Researcher: A catalytic serine marks the binding site on our target, acyl-protein thioesterase 1 from Kluyveromyces lactis.

The target sequence is: MPLNAVRVASKAQPAKNVILVFHGLGDSGSGWSFLAEYLQRSPAFAHTRFVFPNAPNMRIDANGGMSMPAWFNIYDWANPDARVDVEGIKSSLKVINSFIQEQIDDGISPENIILGGFSQGAALTLASTVTSPYKLGGFFALSGFCRLKKEDLDSIAENKNKDTPVFHGHGDQDPIIPIQYGSDAKKFFEKYFHLSDYDFKSYRGMAHSTSLEEMQDLVQFLSKALKL

The starting design, a 77-residue minibinder, is: SDEEDQAFFVLGSLSSMYNILKGAYLEAKAKGKVSEEIERKMNKAAEMFKEAKENGASVERLREIEELLKKVYERVR

Folding the sequences together gives this model.
């Protein structure tokens, strides 16, 4: 059975690059397909395929037990010391690896694969910088965070992406994930896992959202990472 | 156009913000901690969000949804 995702074929054949994007809580792959539409305006991305995986439904404790598409449970949004769904995160990291392997099996070199995400999907993306068994072309995290401790990642660390570039954008008016949690994530990965190419950018006035300015910076990042 | 692109980006990410804030709102409501003012704001945000998802919306309209949701979250977090 094919992995559950929205898939956007490259405009020109064959596909040489893949951008995988993991959505945030309560969203979907189709909710993020606008990124492919935007990037495909540039001929630089003509040989780039896009994959937007769909999360399964699960109950979210921080949201009153509501069932919605999610990669892992959130027990409390406001308390930084709240329980972390470490096992849910680990399970979803395996899902990420399955999507990457699918693209490799389809003939895409791992270094031509970009992994990205928004919010909860960005948290997975950042954890993948440590745990991915593949050396990827780059990572991007939009409104990302990390509530994991070093010990949560130590036993599953592969450390193949210490020099792989990371783009991390965050709005300074984000009411859900205060921007400090984004900058703390950068510090965590640099300190404990020695990431050497981690670009954190703040976007003035942006909430828990994206913006044209952020997307223009992301295009520049993607072009450089994919050597376009 | 830049306005169309901005609307795409804001709408594309708004679902996650909406669902997180709706959850916080419902939990506060169950605890009796929601005023009539906050309930009206949440109901209006929900209506506007549904319309935006179905029919699209201007950047201005999407910013209005974001502002309503932020005000609700400030009171229920």
């Amino acid at each position: 059975m094919p992995l559950n995702a929205v898939r956007v074929a490259s405009k020109a054949q064959p596909a040489k690059n893949v951008i995988l994007v993991f959505h945030g809580l309560g969203d979907s792959g189709s909710g993020w397909s606008f990124l492919a539409e935007y990037l495909q305006r540039s001929p630089a991305f003509a040989h780039t395929r896009f994959v937007f995986p769909n999360a399964p439904n699960m109950r979210i404790d921080a949201n009153g037990g509501m069932s919605m598409p999610a990669w892992f449970n959130i027990y409390d949004w406001a308390n930084p010391d709240a329980r972390v769904d470490v096992e849910g995160i680990k399970s979803s990291l395996k899902v990420i690896n399955s999507f990457i392997q699918e693209q490799i099996d389809d003939g895409i070199s791992p270094e031509n694969i970009i992994l990205g995400g928004f919010s909860q999907g960005a948290a997975l993306t950042l954890a993948s910088t440590v745990t991915s068994p593949y050396k990827l072309g780059g990572f991007f995290a939009l409104s990302g965070f990390c509530r994991l401790k070093k010990e949560d990642l130590d036993s599953i660390a592969e450390n193949k992406n210490k020099d792989t570039p990371v783009f991390h954008g965050h709005g300074d008016q984000d009411p859900i994930i205060p921007i400090q949690y984004g900058s703390d994530a950068k510090k965590f990965f640099e300190k404990y896992f020695h990431l050497s190419d981690y670009d954190f950018k703040s976007y003035r006035g942006m909430a828990h959202s994206t913006s044209l300015e952020e997307m223009q910076d992301l295009v520049q990042f993607l072009s450089k990472a994919l050597k376009l | 156009s830049d306005e169309e692109d901005q609307a795409f980006f804001v709408l594309g990410s708004l679902s996650s913000m909406y669902n997180i804030l709706k959850g916080a709102y419902l939990e506060a409501k169950a605890k009796g901690k929601v005023s009539e003012e906050i309930e009206r704001k949440m109901n209006k945000a929900a209506e506007m969000f549904k319309e935006a998802k179905e029919n699209g919306a201007s950047v201005e309209r999407l910013r209005e949804i974001e502002e309503l949701l932020k005000k609700v979250y400030e009171r229920v977090r």

Modeller: Every structure and change in binding here is computed rather than measured. Each mutant is built on the best design so far and compared with it, and its mutations carry forward only if it ranks higher.

Researcher: Is predicted binding tighter or looser after F8M, V10M and M17Y?

Modeller: Far tighter, so all three carry forward. They sit on the binder's first helix. M8 settles against target F34 and Y38, where phenylalanine made only glancing contact. Y17 keeps methionine's contact with target I176 and adds P175 and H208, while position 10 stays peripheral. Broader packing probably helps, but no single mutation can take the credit.

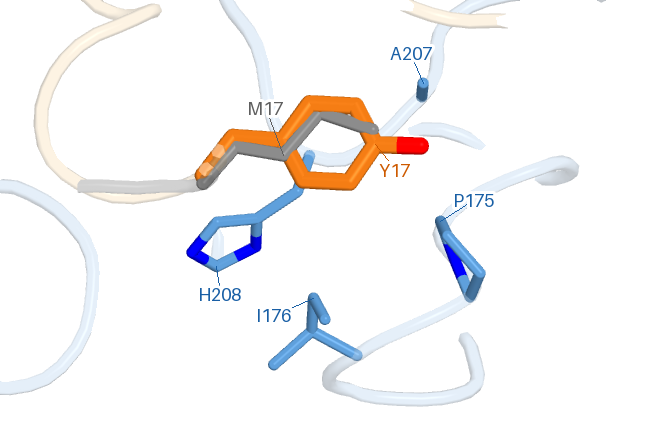
M17Y beside target P175, I176 and H208, with the old side chain gray, the new one orange and target residues blue. The close-ups each come from a single predicted structure, whose polar contacts are dashed; the text goes by what most predictions agree on, which may be fewer bonds.

Researcher: Describe the change in predicted affinity from S16L, N19L and L21F.

Modeller: It falls sharply. Binder S16 and N19 hydrogen-bond to the backbone of target L25 and G26, which leucine side chains cannot do, and binder I20 also loses target L25. F21 adds target P175, but extra packing seems a poor trade for those polar partners.

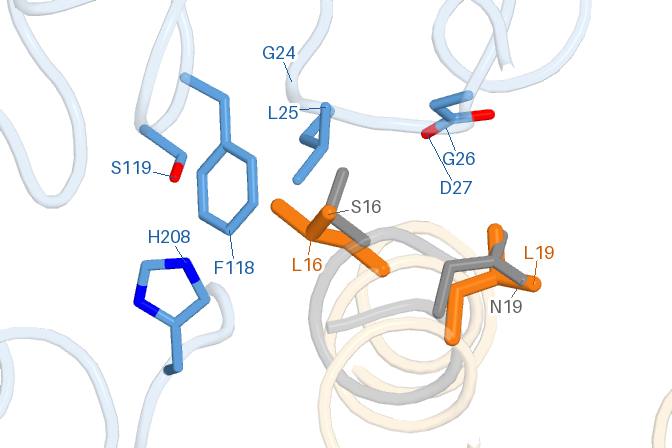
S16L and N19L near target G24, L25, G26 and F118.

Researcher: Tell me what S16N, E27Y, E66Q and Y73W do to affinity.

Modeller: They raise it slightly in the prediction, and are kept. N16 retains the bond to target L25 and adds one to H208. Y27 lies against the target's A62–G64 loop, which glutamate only grazed. On the binder's third helix, Q66 still bonds to target S209, while the larger W73 ring gains target W77 and a hydrogen bond to the P175 backbone.

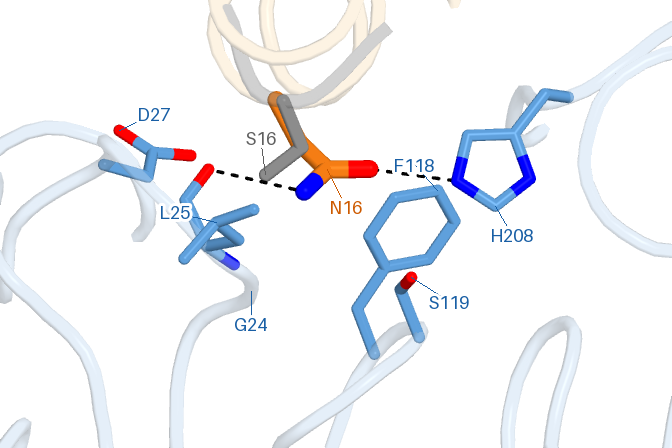
S16N among target L25, F118, S119 and H208.

Researcher: Does the mutant with D5L, S13A, E36P and Q66L show enhanced affinity over the best design so far?

Modeller: No, predicted affinity is slightly diminished. A13 and L66 give up hydrogen bonds to target S209, and A13 also loses the bond to target T210. L5 trades a salt bridge with target R41 for packing on Y38 and L212. Position 36, on the second helix, has no lasting target contact either way.

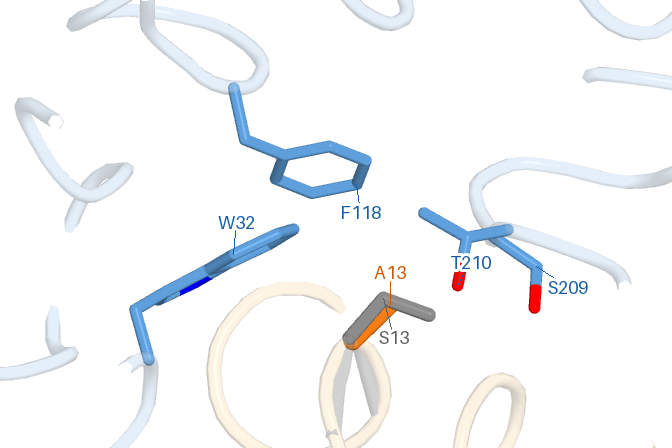
S13A beside target F118, S209 and T210.

Researcher: Frankly, are D5E, Y27F and W73F bad news for binding?

Modeller: Yes, predicted binding suffers. E5 preserves the salt bridge, but F27 loses target A62 and F73 loses target P175. Other mutants tolerate similar losses, so the contacts don't fully explain the drop.

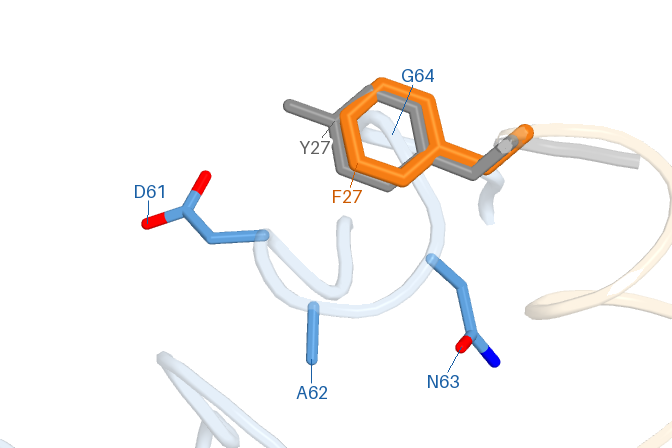
Y27F alongside target A62, N63 and G64.

Researcher: Tighter or looser after S15P, L21V and R77K?

Modeller: Slightly tighter as modelled, making this the best design so far. P15 rests against target D27, and the binder's terminal K77 against target A78, where their predecessors hardly reached. Position 21 still only brushes target I176. Binder N16 also gains a hydrogen bond to the target's catalytic S119, so the benefit may be spread over small adjustments.

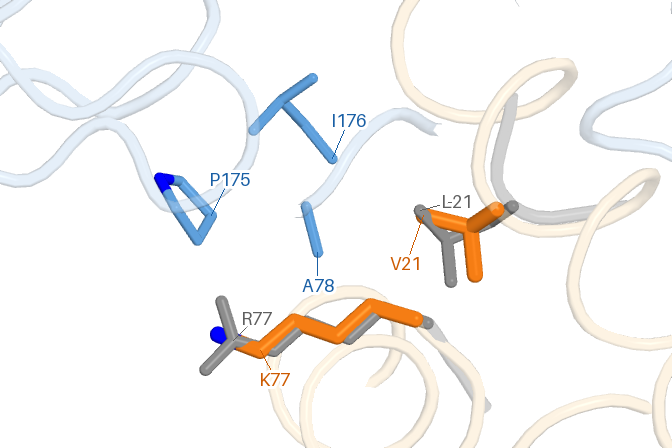
R77K and L21V with target A78, P175 and I176.

Researcher: How does predicted affinity change with G12F, I20Y and W73F?

Modeller: It falls. F12 gains packing on target F34, but Y20 loses isoleucine's contact with target L25, and F73 cannot hydrogen-bond to target P175. A ring may be the wrong shape for the space around binder position 20.

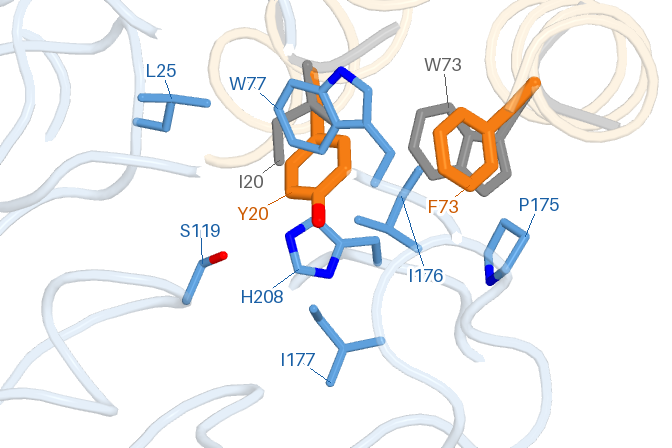
I20Y and W73F among target L25, W77, P175 and I176.

Researcher: What do D5W, P15R and A24Q do to affinity?

Modeller: They leave predicted affinity about unchanged. W5 replaces the salt bridge to target R41 with packing along that helix, R15 forms a salt bridge with target D27, and Q24 loses a backbone hydrogen bond to target N63. The gains and losses plausibly cancel.

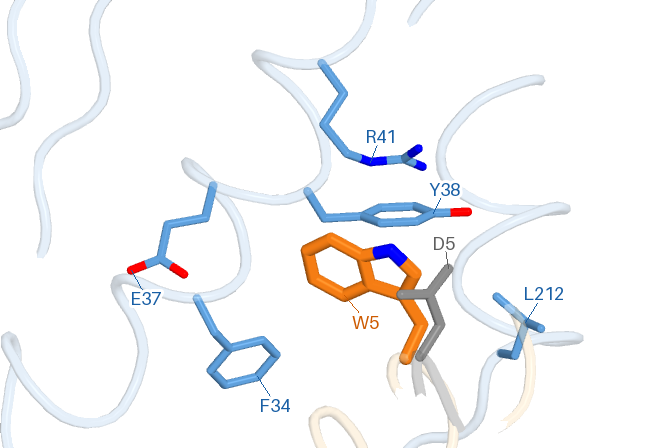
D5W beside target E37, Y38 and R41.

Researcher: Is affinity enhanced in the mutant with N16S, Y17M and W73F?

Modeller: No, it is predicted to be comparable. S16 loses the bonds to target S119 and H208 but holds the L25 backbone. M17 covers the same residues as tyrosine, and F73 keeps tryptophan's packing without its hydrogen bond. Those extra bonds look dispensable.

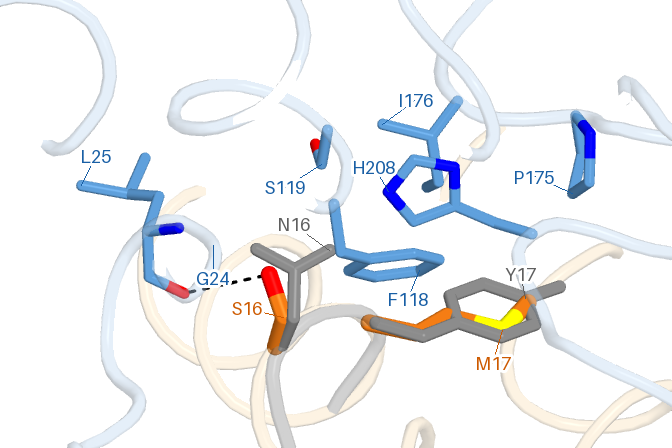
N16S and Y17M near target L25, S119, I176 and H208.

Researcher: Are M8L, F9E and W73I bad news?

Modeller: Yes, modelled binding suffers badly. Binder F9 sits among target F34, Y38, L212 and M215. Glutamate keeps only F34 of those, and its new hydrogen bonds to target T210 and S211 probably cannot repay placing a charge in a greasy patch. L8 also withdraws from target Y38, and I73 from target W77 and P175.

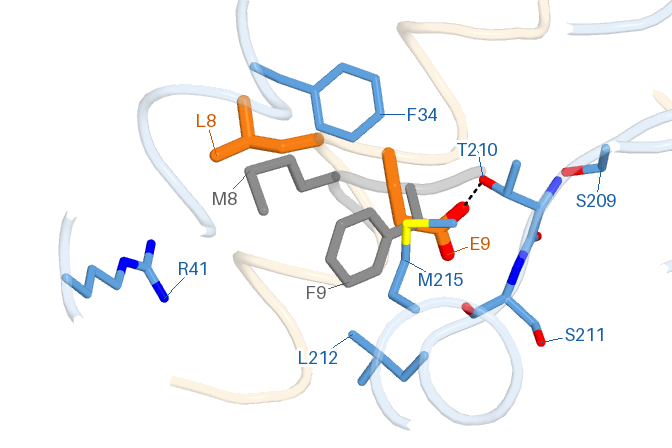
F9E and M8L with target F34, T210, L212 and M215.

Researcher: Is binding tighter or looser with Q6F, M10N and I20F?

Modeller: Far looser, by prediction. F6 loses glutamine's hydrogen bond to the target L212 backbone and finds no stable contact. F20 reaches target I177 and H208 but, like tyrosine, lets go of L25. New bonds from N10 to target S209 and T210 apparently fail to compensate.

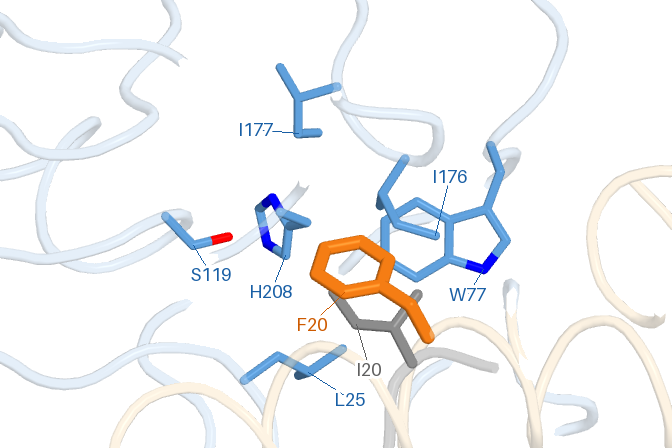
I20F among target L25, W77, I176 and I177.

Researcher: Describe how predicted affinity responds to M8Y, S13T and G23Q.

Modeller: It falls. Y8 exchanges packing on target Y38 for a hydrogen bond to E37. T13 keeps serine's bonds, and Q23 meets target N63 and M68, where glycine offered little. Binder P15, N16 and N19 all lose contacts, suggesting that the added bulk shifts the helix.

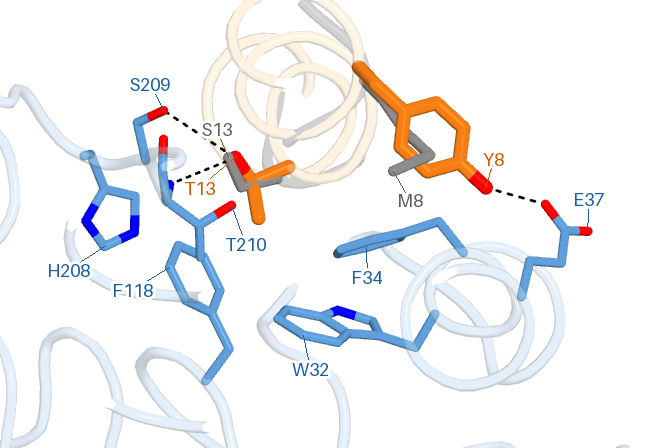
S13T and M8Y near target F34, E37, S209 and T210.

Researcher: Tell me what A7V, M10Q and N16S do to affinity.

Modeller: They leave computed affinity essentially where it is. Position 7 stays off the interface and position 10 at its fringe. S16 bonds to the backbone of target G24 and L25, so serine again seems an adequate substitute for asparagine.

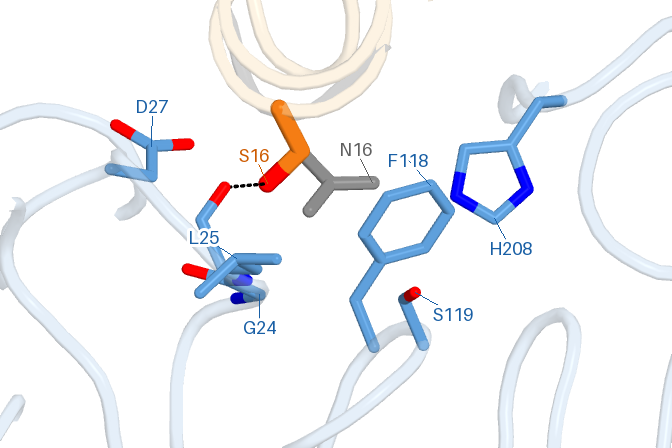
N16S beside target G24, L25, S119 and H208.

Researcher: Does combining D2V, D5Y and N16T enhance affinity?

Modeller: No, the prediction is comparable. V2 touches target L212 as aspartate does, and Y5 swaps the salt bridge with target R41 for a hydrogen bond and packing. T16, also small and polar, loses target S119 and H208 but preserves the L25 bond.

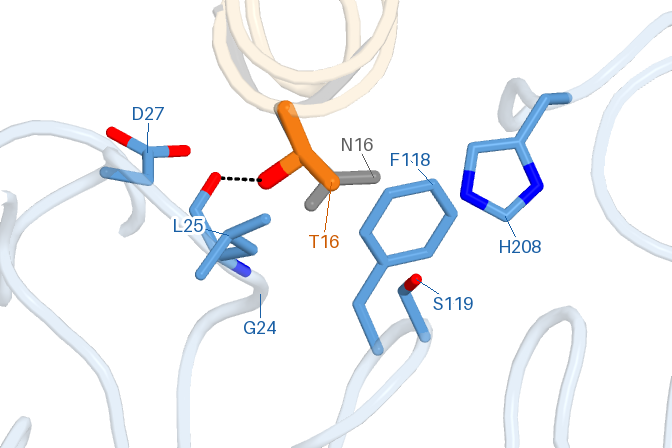
N16T with target G24, L25 and F118.

Researcher: Be straight, do P15T, Y17M and W73F hurt binding?

Modeller: No, the predicted effect is neutral. T15 takes over proline's contact with target D27, and M17 retains target P175, I176 and H208. F73 loses target P175 but still lies against W77 and I176, which may be enough.

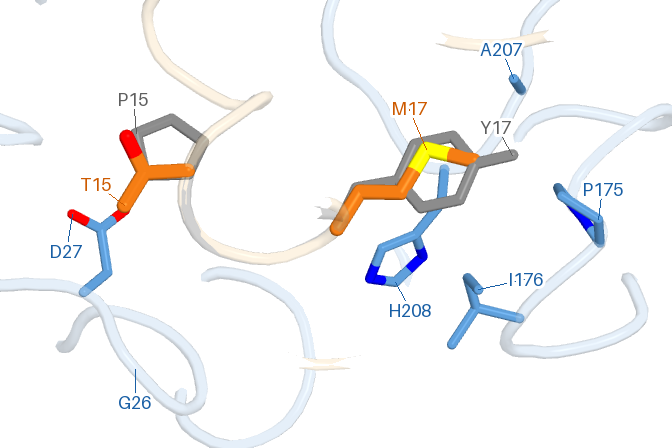
Y17M and P15T near target D27, P175, I176 and H208.

Researcher: Tighter or looser after F9L, S13V, N16S and Y17A?

Modeller: Neither, really, in the model. L9 still reaches target F34, Y38, L212 and M215. V13 gives up serine's hydrogen bonds but adds target W32 and F34. S16 holds target L25, while A17 keeps only target H208. Hydrophobic packing may offset what is lost.

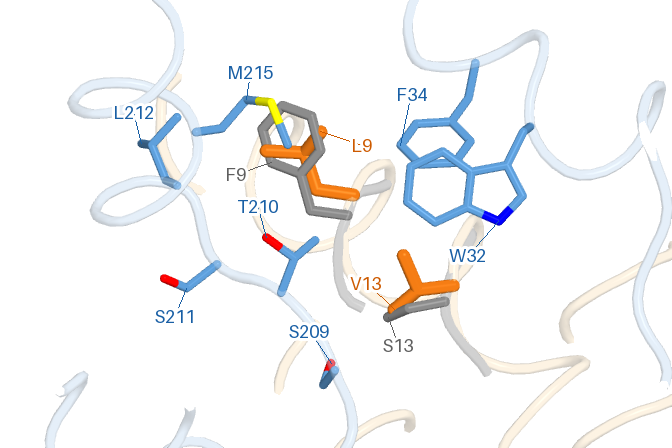
F9L and S13V among target W32, F34, L212 and M215.

Researcher: What happens to predicted affinity with F9V, G23L and W73M?

Modeller: It falls. V9 loses target Y38 and L212, as glutamate does and leucine doesn't, so reach appears to matter alongside hydrophobicity. M73 loses target P175. L23 adds packing on target N63, M66 and M68 without rescuing the mutant.

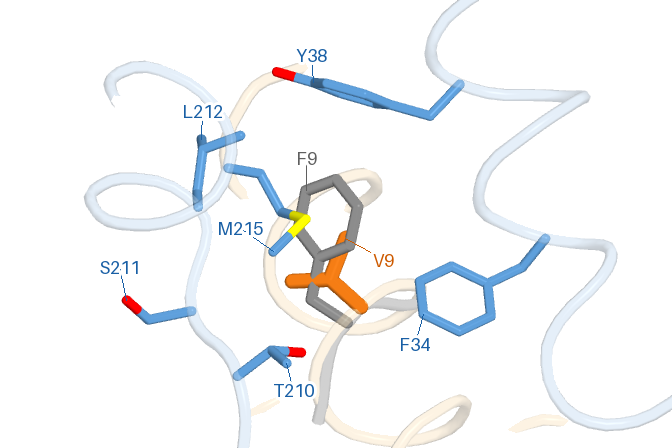
F9V beside target F34, Y38, L212 and M215.

Researcher: What do Q6N, N16S, Y17F and A24S do to affinity?

Modeller: They leave it much the same in the prediction. N6 and S16 preserve the bonds to the backbone of target L212 and L25, F17 packs as tyrosine does, and S24 adds a side-chain bond to target N63. These conservative swaps seem to retain the useful chemistry.

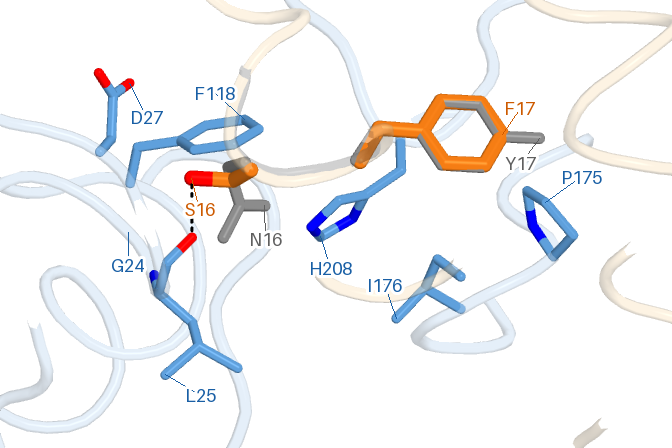
N16S and Y17F with target L25, P175, I176 and H208.

Researcher: Does the mutant with Q6R, I20L, A24Q and Y27H show enhanced affinity?

Modeller: No, expected affinity is comparable. R6 trades the bond to target L212 for a salt bridge with E213. L20, unlike the aromatic replacements, keeps target L25 along with W77 and I176. Q24 loses the bond to target N63, and H27 loses target A62, at no evident net cost.

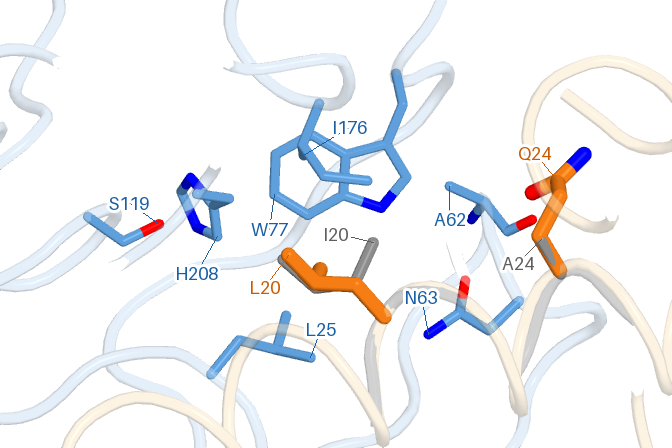
I20L and A24Q near target L25, N63, W77 and I176.

Researcher: Which design is best overall?

Modeller: The one carrying F8M, V10M, S15P, S16N, M17Y, L21V, E27Y, E66Q, Y73W and R77K. It is predicted to bind far better than the start, with a confidently modelled interface.

Its sequence is: SDEEDQAMFMLGSLPNYYNIVKGAYLYAKAKGKVSEEIERKMNKAAEMFKEAKENGASVERLREIQELLKKVWERVK

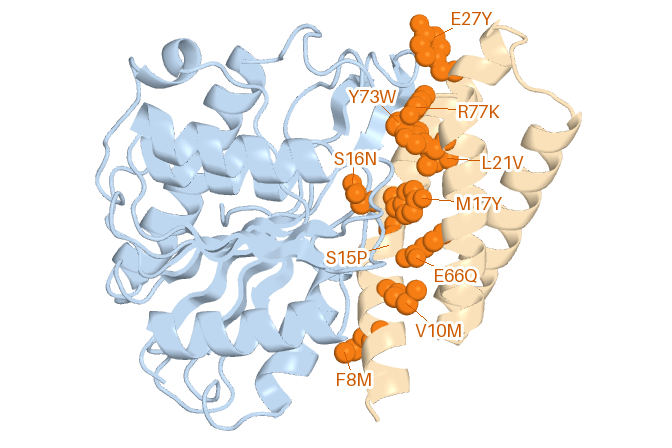
The whole final complex, with the target pale blue, the binder pale orange and side chains that differ from the start as orange spheres.

Researcher: What does this target want from a binder?

Modeller: Since the mutations come in groups, these preferences are inferred. The predictions favor a first helix that combines hydrophobic anchors with hydrogen bonds to the target's backbone. Binder position 9 suits phenylalanine or leucine, long enough to reach target Y38 and L212, with methionine beside it at 8. Position 20 suits isoleucine or leucine against target L25, W77 and I176.

Among the binder's polar positions, they favor asparagine, serine or threonine at 16, asparagine at 19, and a side chain at 6 that can form a hydrogen bond or salt bridge. Serine fits 13, though valine is tolerated. On the third helix, 73 is best kept aromatic, while positions 5, 15 and 17 on the first accept varied side chains.

The predictions argue against a charged or short residue at 9, rings at 20, and leucines at 16 and 19 together. Bulk replacing the binder's glycines at 12 and 23 also appears only in mutants predicted to bind more weakly, even though it adds contacts.